A phenylalanine on a loop of the target sits among other aromatic rings, forming an oily patch with charged residues nearby. The target is a DUF1697 domain-containing protein from Fundicoccus ignavus, and the binder is a helical minibinder of 77 residues.

Target sequence: MGYILLLRAINVGGRNRVVMAELKQQLADLGFTQVISYINSGNLIFNSTLDRHQTRHTIQNMFQDFYDFELPFALISVTDFRQEYENLPDWWFLDNFYRQNILFFLPAYFDTKPFELMEPAGERIHFGNLAVYWAVLDEMTYKRSSYVKITGDAFYKQVTIRNLNTLKKLYELSENY

Starting binder: SRRDDDSDDSAVDEALVKVILKIFGRLYEKYIGNNAALFFAAYNAFRKYLRENGLSGLSMRRLLRLMVKAFKEFQAQ

Backbone model:
């Protein structure tokens, strides 16, 4: 079964160094196959004979063995990813946005308070099963947005952020899984 | 004072929370260990329920507050 692995906050400012070639070998040594990666922000696709829960647990244990820092991640089945991508609202794929982000949920921690307090102020938001899909048309709306108010605190730690180009590339690459 | 347990909105919200609790119960096993996915899968299922029952006029803010209330009640079980 195909899985997408998304790492949070790696290779930033010379900290939390993760070498993609080493990570791919570490995943292969766990018995995962067809292991590929896309760019240094930590986007990987592979096949596992285990279910998602077992696959996640196996990866989490390996990370504890090989890395001396926290390495938060999302693990998403290719089936679920492709289904969500194919059902995104039409407005998401417009190319007239000033800022546009996908905020993938990390399962290790979920705090409802940011969503309880959320008051959208002109931004467009779609809540998927796997991520929040967020966009604003201009800088003024961005500065007033709920996104700016919540991403500086506990909410930022609950997600790993990607852009549309990465999302589209993962969709293309996952076709072979 | 402002304790509106008897208001029409309060009774409607209480009924909607019960619907959301049933949705959480239905989805729970699929999303064990991933509370964010559980929460937003239920949010999307609840929006579908509202649309199918002619209740699609609720604001995102009201929807999210109902979801949070139901989620806290579900976690307390």
């Amino acid at each position: 079964m195909g899985y997408i692995l998304l790492l949070r906050a790696i290779n930033v400012g010379g900290r939390n160094r993760v070498v993609m070639a080493e990570l791919k070998q570490q995943l292969a040594d766990l018995g995962f196959t067809q292991v590929i990666s896309y760019i240094n922000s930590g986007n990987l696709i592979f096949n596992s004979t285990l279910d998602r829960h077992q696959t996640r647990h196996t990866i989490q244990n390996m990370f504890q063995d090989f890395y001396d820092f926290e390495l938060p991640f999302a693990l998403i089945s290719v089936t679920d990813f492709r289904q969500e991508y194919e059902n995104l609202p039409d407005w998401w794929f417009l190319d007239n946005f000033y800022r546009q982000n996908i905020l993938f949920f990390l399962p290790a921690y979920f705090d409802t308070k940011p969503f309880e307090l959320m008051e959208p102020a002109g931004e467009r938001i779609h809540f998927g099963n796997l991520a929040v899909y967020w966009a604003v048309l201009d800088e003024m709306t961005y500065k007033r947005s709920s996104y700016v108010k919540i991403t500086g605190d506990a909410f930022y730690k609950q997600v790993t952020i990607r852009n549309l180009n990465t999302l589209k590339k993962l969709y293309e690459l996952s076709e072979n899984y | 004072s402002r304790r509106d347990d008897d208001s029409d909105d309060s009774a409607v919200d209480e009924a909607l929370v019960k619907v959301i609790l049933k949705i959480f119960g239905r989805l729970y096993e699929k999303y064990i260990g991933n509370n964010a996915a559980l929460f937003f899968a239920a949010y999307n299922a609840f929006r579908k329920y509202l649309r199918e029952n002619g209740l699609s006029g609720l604001s995102m803010r009201r929807l999210l507050r109902l979801m949070v209330k139901a989620f806290k009640e579900f976690q307390a079980q």

All structures and outcomes here are model predictions, so experiments might show something different. Each trial swaps binder residues in the working design, the best one so far.

Q: Is predicted binding preserved, improved or reduced with alanine in place of Val68?

A: Improved, and the swap is kept. On helix 3, alanine touches target Thr112 and Glu116 just as valine does. Elsewhere, binder Ile32 gains contact with target Arg52 and His53, and Ala41 with Asn129, while Leu64 leaves target Phe115 and Phe71 leaves Thr112. The smaller side chain may let the binder settle differently.

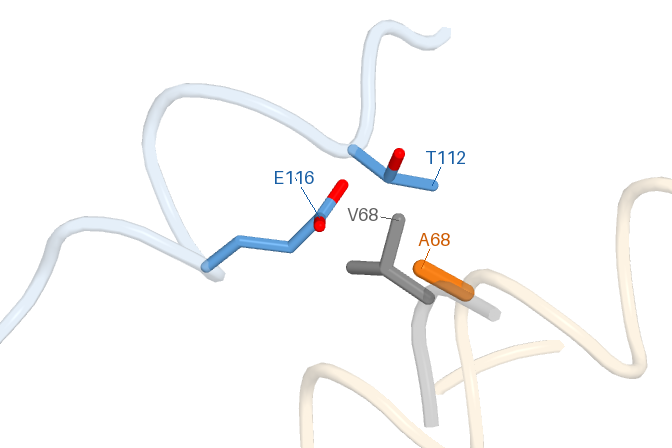
Alanine in place of Val68 beside target Thr112 and Glu116, with the old side chain gray, the new one orange and target residues blue. The close-ups each come from a single predicted structure, whose polar contacts are dashed; a bond that most other predictions lack is treated as absent in the text.

Q: What would you expect from arginine in place of Met60?

A: Expect stronger binding, probably, so this joins the working design. Methionine on helix 3 rests against target Pro120 and Phe127. Arginine keeps both, adds Ile125 and hydrogen-bonds to its backbone. A long stalk with a polar tip plausibly suits this spot.

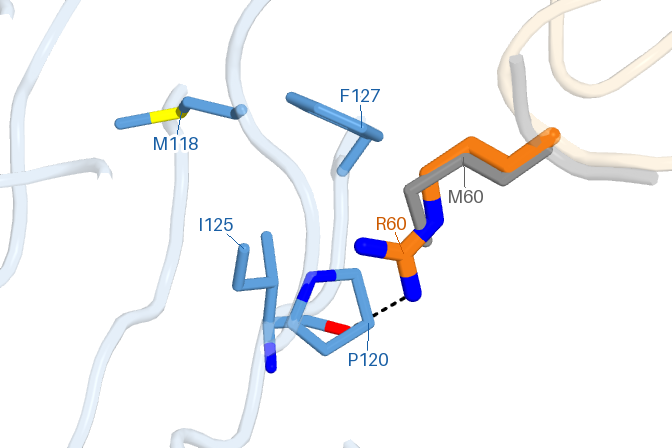
Arginine in place of Met60, with target Pro120, Ile125 and Phe127.

Q: Is a variant with methionine in place of Lys30, glutamine in place of Phe40 and methionine in place of Phe71 worth making for tighter predicted binding?

A: No, it is predicted to bind far worse, and no reliable bound arrangement emerges. In the working design, Lys30 on helix 1 forms a salt bridge with target Asp80, Phe71 touches Phe110, and Phe40 on helix 2 nestles among Phe105, Phe110, Phe115 and Phe127. Polar glutamine seems ill suited to those rings, but no swap can be blamed alone.

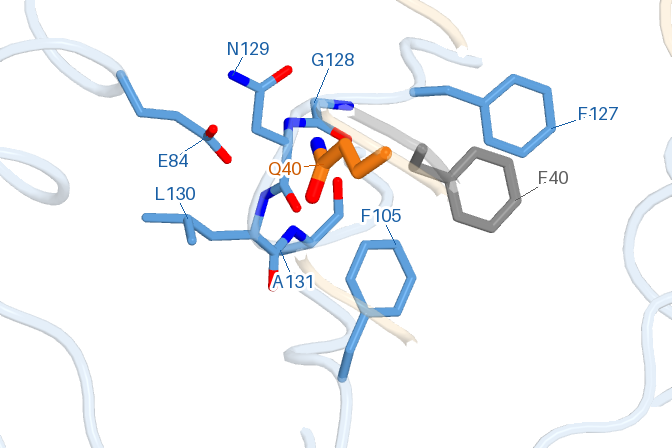
Glutamine in place of Phe40, with the variant laid onto the earlier design's pose near target Phe105 and Phe127.

Q: Were the binder to carry glutamate in place of Asn34, how would it fare?

A: It is predicted to be on par with the working design, which stays. This loop asparagine hydrogen-bonds to the backbone of target Phe105 and touches Pro107. Glutamate instead forms salt bridges with Arg52 and Arg56. The backbones of binder Glu29 and Lys30 bond to target His53 while Ile32 loses its contacts, so gains and losses may cancel.

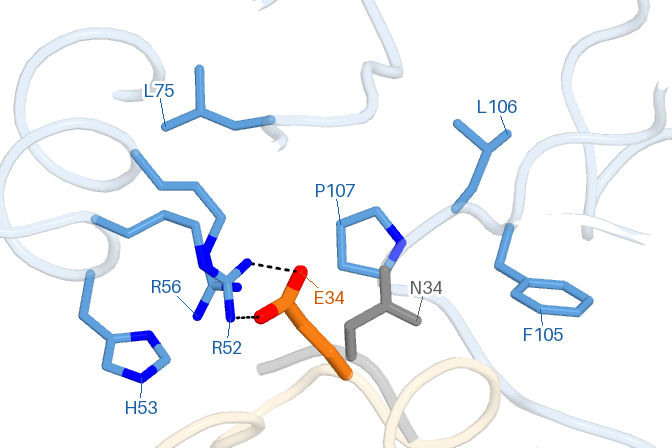
Glutamate in place of Asn34, with target Arg52, Arg56, Phe105 and Pro107.

Q: Would glutamate in place of Ile32 be expected to give a better binder?

A: No, a roughly equivalent one is predicted, and it is not adopted. This loop residue loses its packing against target His53 but still bonds to Arg52 through its backbone, which needs no particular side chain.

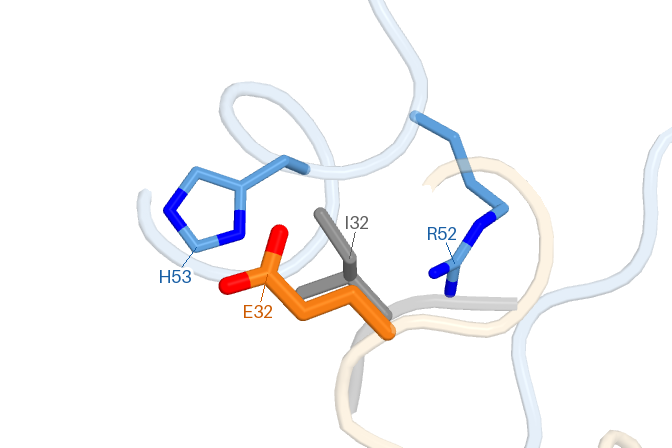
Glutamate in place of Ile32, with target Arg52 and His53.

Q: Take leucine in place of Tyr43, glutamine in place of Arg60 and methionine in place of Phe71: is the prediction a stronger binder, a weaker binder or no change?

A: Weaker, by prediction. Leucine on helix 2 keeps tyrosine's contact with target Phe127. Glutamine also reaches Phe127, but gives up Pro120 and Ile125 and bonds to the Met118 backbone instead. Methionine only grazes Phe110. Thinner packing may be the cost, though the swaps cannot be separated.

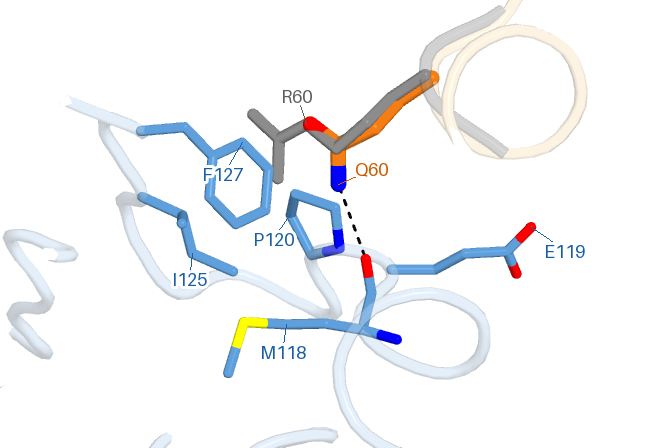
Glutamine in place of Arg60, with target Met118, Pro120, Ile125 and Phe127.

Q: What happens to predicted binding with phenylalanine in place of Lys30, serine in place of Asn35 and valine in place of Ala36?

A: It is greatly reduced. The salt bridge to target Asp80 goes, and position 30 makes a backbone bond to Arg52 instead. On helix 2, serine still touches Phe110, and valine still touches Phe105 and Phe110. The lost charge or crowding by branched valine could be responsible, but neither is tested alone.

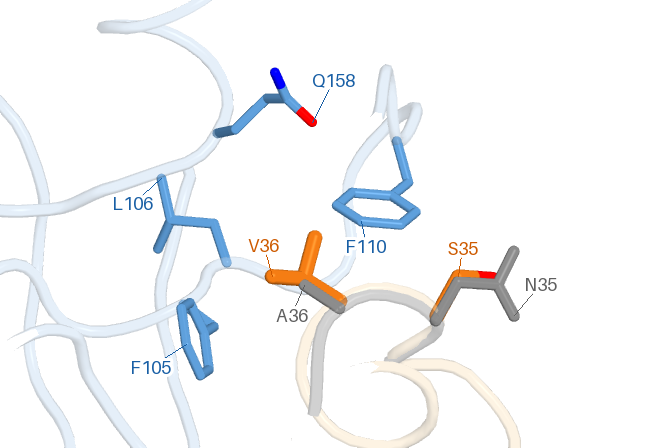
Valine in place of Ala36 and serine in place of Asn35, with target Phe105 and Phe110.

Q: What would you expect from proline in place of Asn35, threonine in place of Ala45 and glutamate in place of Arg60?

A: Expect weaker binding, likely. Proline keeps the contact with target Phe110, and position 45 on helix 2 has no lasting target contact either way. Glutamate loses Pro120 and Ile125 and only brushes Phe127. That is the visible loss, but the other swaps could matter by altering their helix.

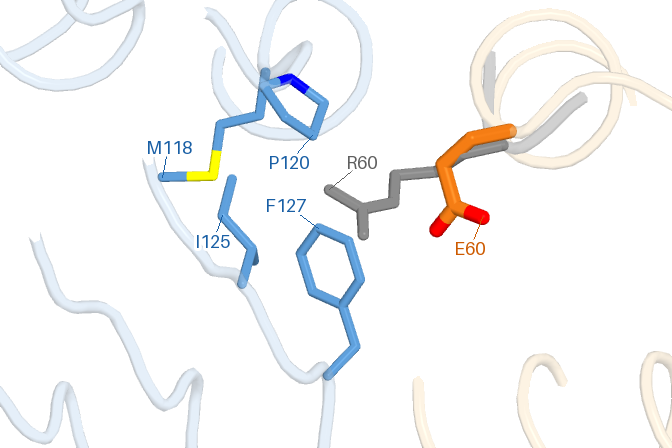
Glutamate in place of Arg60, with target Pro120, Ile125 and Phe127.

Q: Is histidine in place of Leu64 worth synthesizing for tighter predicted binding?

A: No, it is predicted to bind worse. Leucine on helix 3 lies against target Glu116 and Phe127, whereas histidine keeps only Glu116. Binder Arg61 also loses its salt bridge with target Glu119. A greasy side chain seems the better neighbor for Phe127.

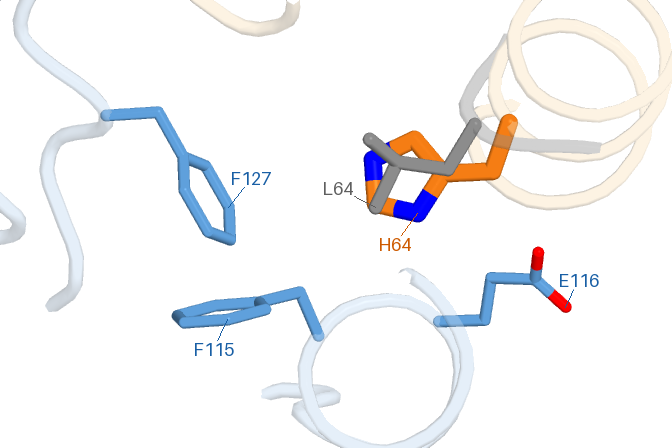
Histidine in place of Leu64, with target Phe115, Glu116 and Phe127.

Q: How would the binder fare with valine in place of Phe39?

A: It is predicted to do far worse than the working design. From helix 2, the ring spans target Phe110 and Thr112, while valine reaches only Phe110. Binder Asn35 also loses Phe110, and Arg60 loses Pro120. Valine appears too short to fill the space.

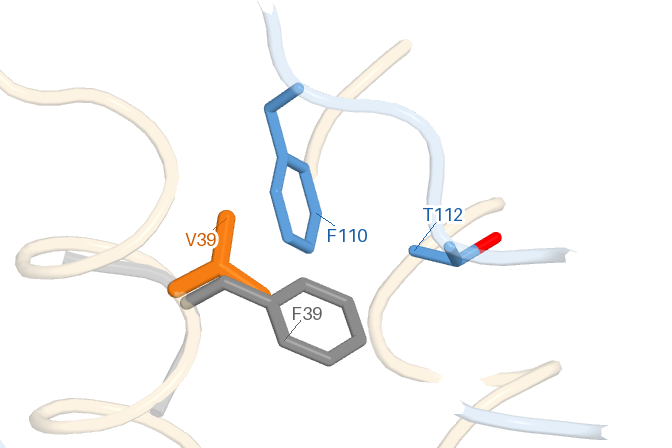
Valine in place of Phe39, with target Phe110 and Thr112.

Q: Would ordering histidine in place of Phe40 be expected to give a better binder?

A: No, a much worse one is predicted. Histidine meets the same target phenylalanines, although binder Tyr43 slips off Phe127 and Arg60 off Pro120. Similar contacts can hide different chemistry: burying a polar ring among oily ones is probably costly.

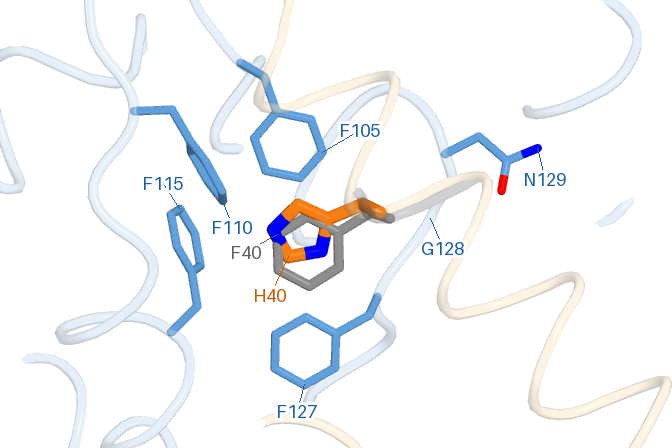
Histidine in place of Phe40, with target Phe105, Phe110, Phe115 and Phe127.

Q: Where do glutamate in place of Ile32, glycine in place of Ala36 and glutamate in place of Arg60 together leave predicted binding: stronger, weaker or unchanged?

A: No real change is predicted, so the working design stands. Glu32 keeps the backbone bond to target Arg52, glycine hardly meets Phe105 and Phe110, and Glu60 again only skims Phe127. Binder Asn34 gains packing on target Phe105, and Ala68 on Glu116. The contacts do not clearly explain the tie, which cautions against blaming Glu60 alone for the earlier setback.

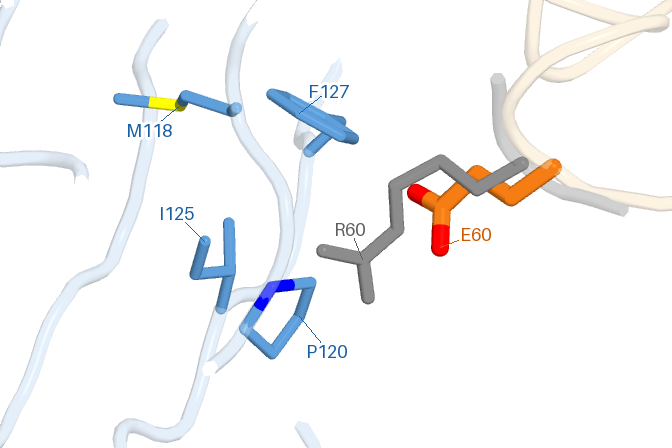
Glutamate in place of Arg60, with target Met118, Pro120, Ile125 and Phe127.

Q: Does predicted binding hold, rise or fall with methionine in place of Ile32, phenylalanine in place of Asn34 and serine in place of Leu64?

A: It falls sharply. Methionine lets go of target Arg52 and His53. Phe34 moves from Phe105 and Pro107 to Tyr109 and the Phe110 backbone, while serine trades Glu116 and Phe127 for Phe115. The binder seems to sit differently, with no single swap shown to be the cause.

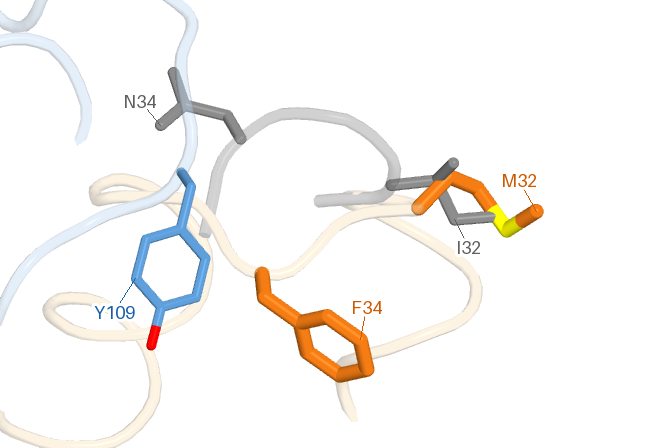
Phenylalanine in place of Asn34 and methionine in place of Ile32 near target Tyr109, with the old binder laid onto the new pose.

Q: What would you expect from glutamate in place of Ile32, glutamate in place of Asn34 and asparagine in place of Ala37?

A: Expect stronger binding, probably, and all three enter the working design. Glu34 forms salt bridges with target Arg52 and Arg56 while touching Pro107, and the backbone bond from position 32 moves from Arg52 to Arg56. On helix 2, where alanine scarcely reaches the target, Asn37 packs against Phe105 and bonds to the Asn129 backbone. Each glutamate makes little difference alone, so the gain may come from Asn37 or from the combination.

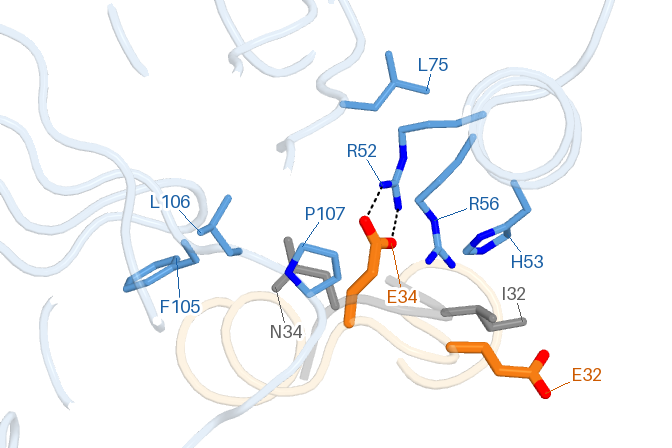
Glutamates in place of Asn34 and Ile32, with target Arg52, His53, Arg56 and Pro107.

Q: Is glycine in place of Ala36, on its own, worth making for tighter predicted binding?

A: Probably not, since predicted binding looks about unchanged, and alanine stays. Most of the contact with target Phe105 and Phe110 disappears, suggesting that the methyl group adds little.

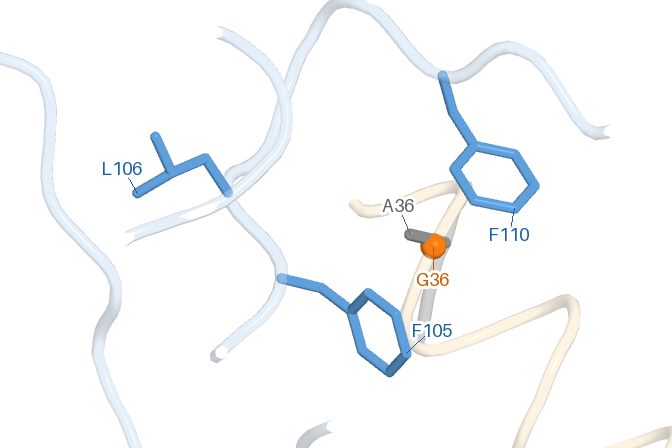
Glycine in place of Ala36, with target Phe105 and Phe110.

Q: Were the binder to carry isoleucine in place of Glu34, how would it compare?

A: It is predicted to do worse than the working design. Isoleucine finds no stable contact, giving up target Arg52, Arg56 and Pro107. Binder Glu32 takes over the salt bridges, but the backbone bonds from Glu29 and Lys30 to target His53 vanish. A polar residue at 34 may help hold this loop in position.

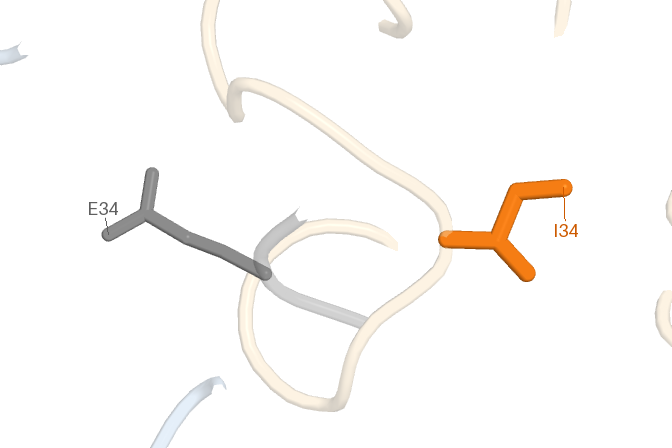
Isoleucine in place of Glu34, with the old binder laid onto the new pose and no target residue close enough to draw.

The best design overall carries Glu32, Glu34, Asn37, Arg60 and Ala68. It is predicted to bind far better than the starting binder, with a confidently modelled interface.

Final binder: SRRDDDSDDSAVDEALVKVILKIFGRLYEKYEGENANLFFAAYNAFRKYLRENGLSGLSRRRLLRLMAKAFKEFQAQ

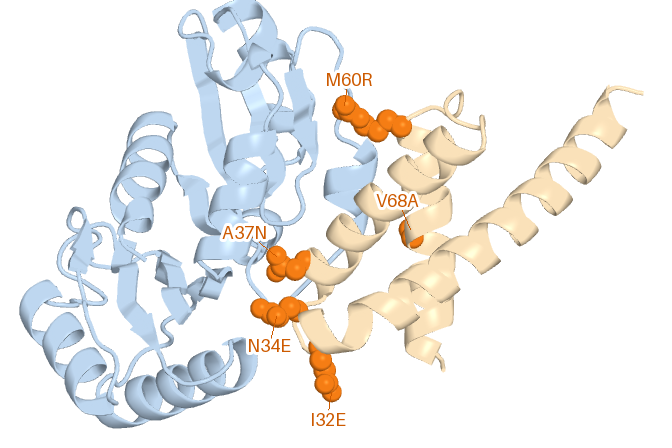
The whole final complex, with the target pale blue, the binder pale orange and side chains that differ from the start as orange spheres.

For this target, the predictions favor an oily core: binder Phe39 against target Phe110 and Thr112, Phe40 among Phe105, Phe110, Phe115 and Phe127, and Leu64 beside Phe127. Small residues suit positions 36 and 68. Arginine is preferred to methionine at 60, where it reaches the target's Ile125 backbone, though it is not indispensable.

Around that core, they favor polar partners: Glu34 facing target Arg52 and Arg56, adopted together with Glu32 and with Asn37 near Asn129. The binder also retains Lys30 against target Asp80, Asn44 against Asn129 and Arg61 against Glu119, although none is tested alone. The predictions argue against shrinking Phe39 to valine, putting polar side chains at 40 or 64, or placing a greasy one at 34.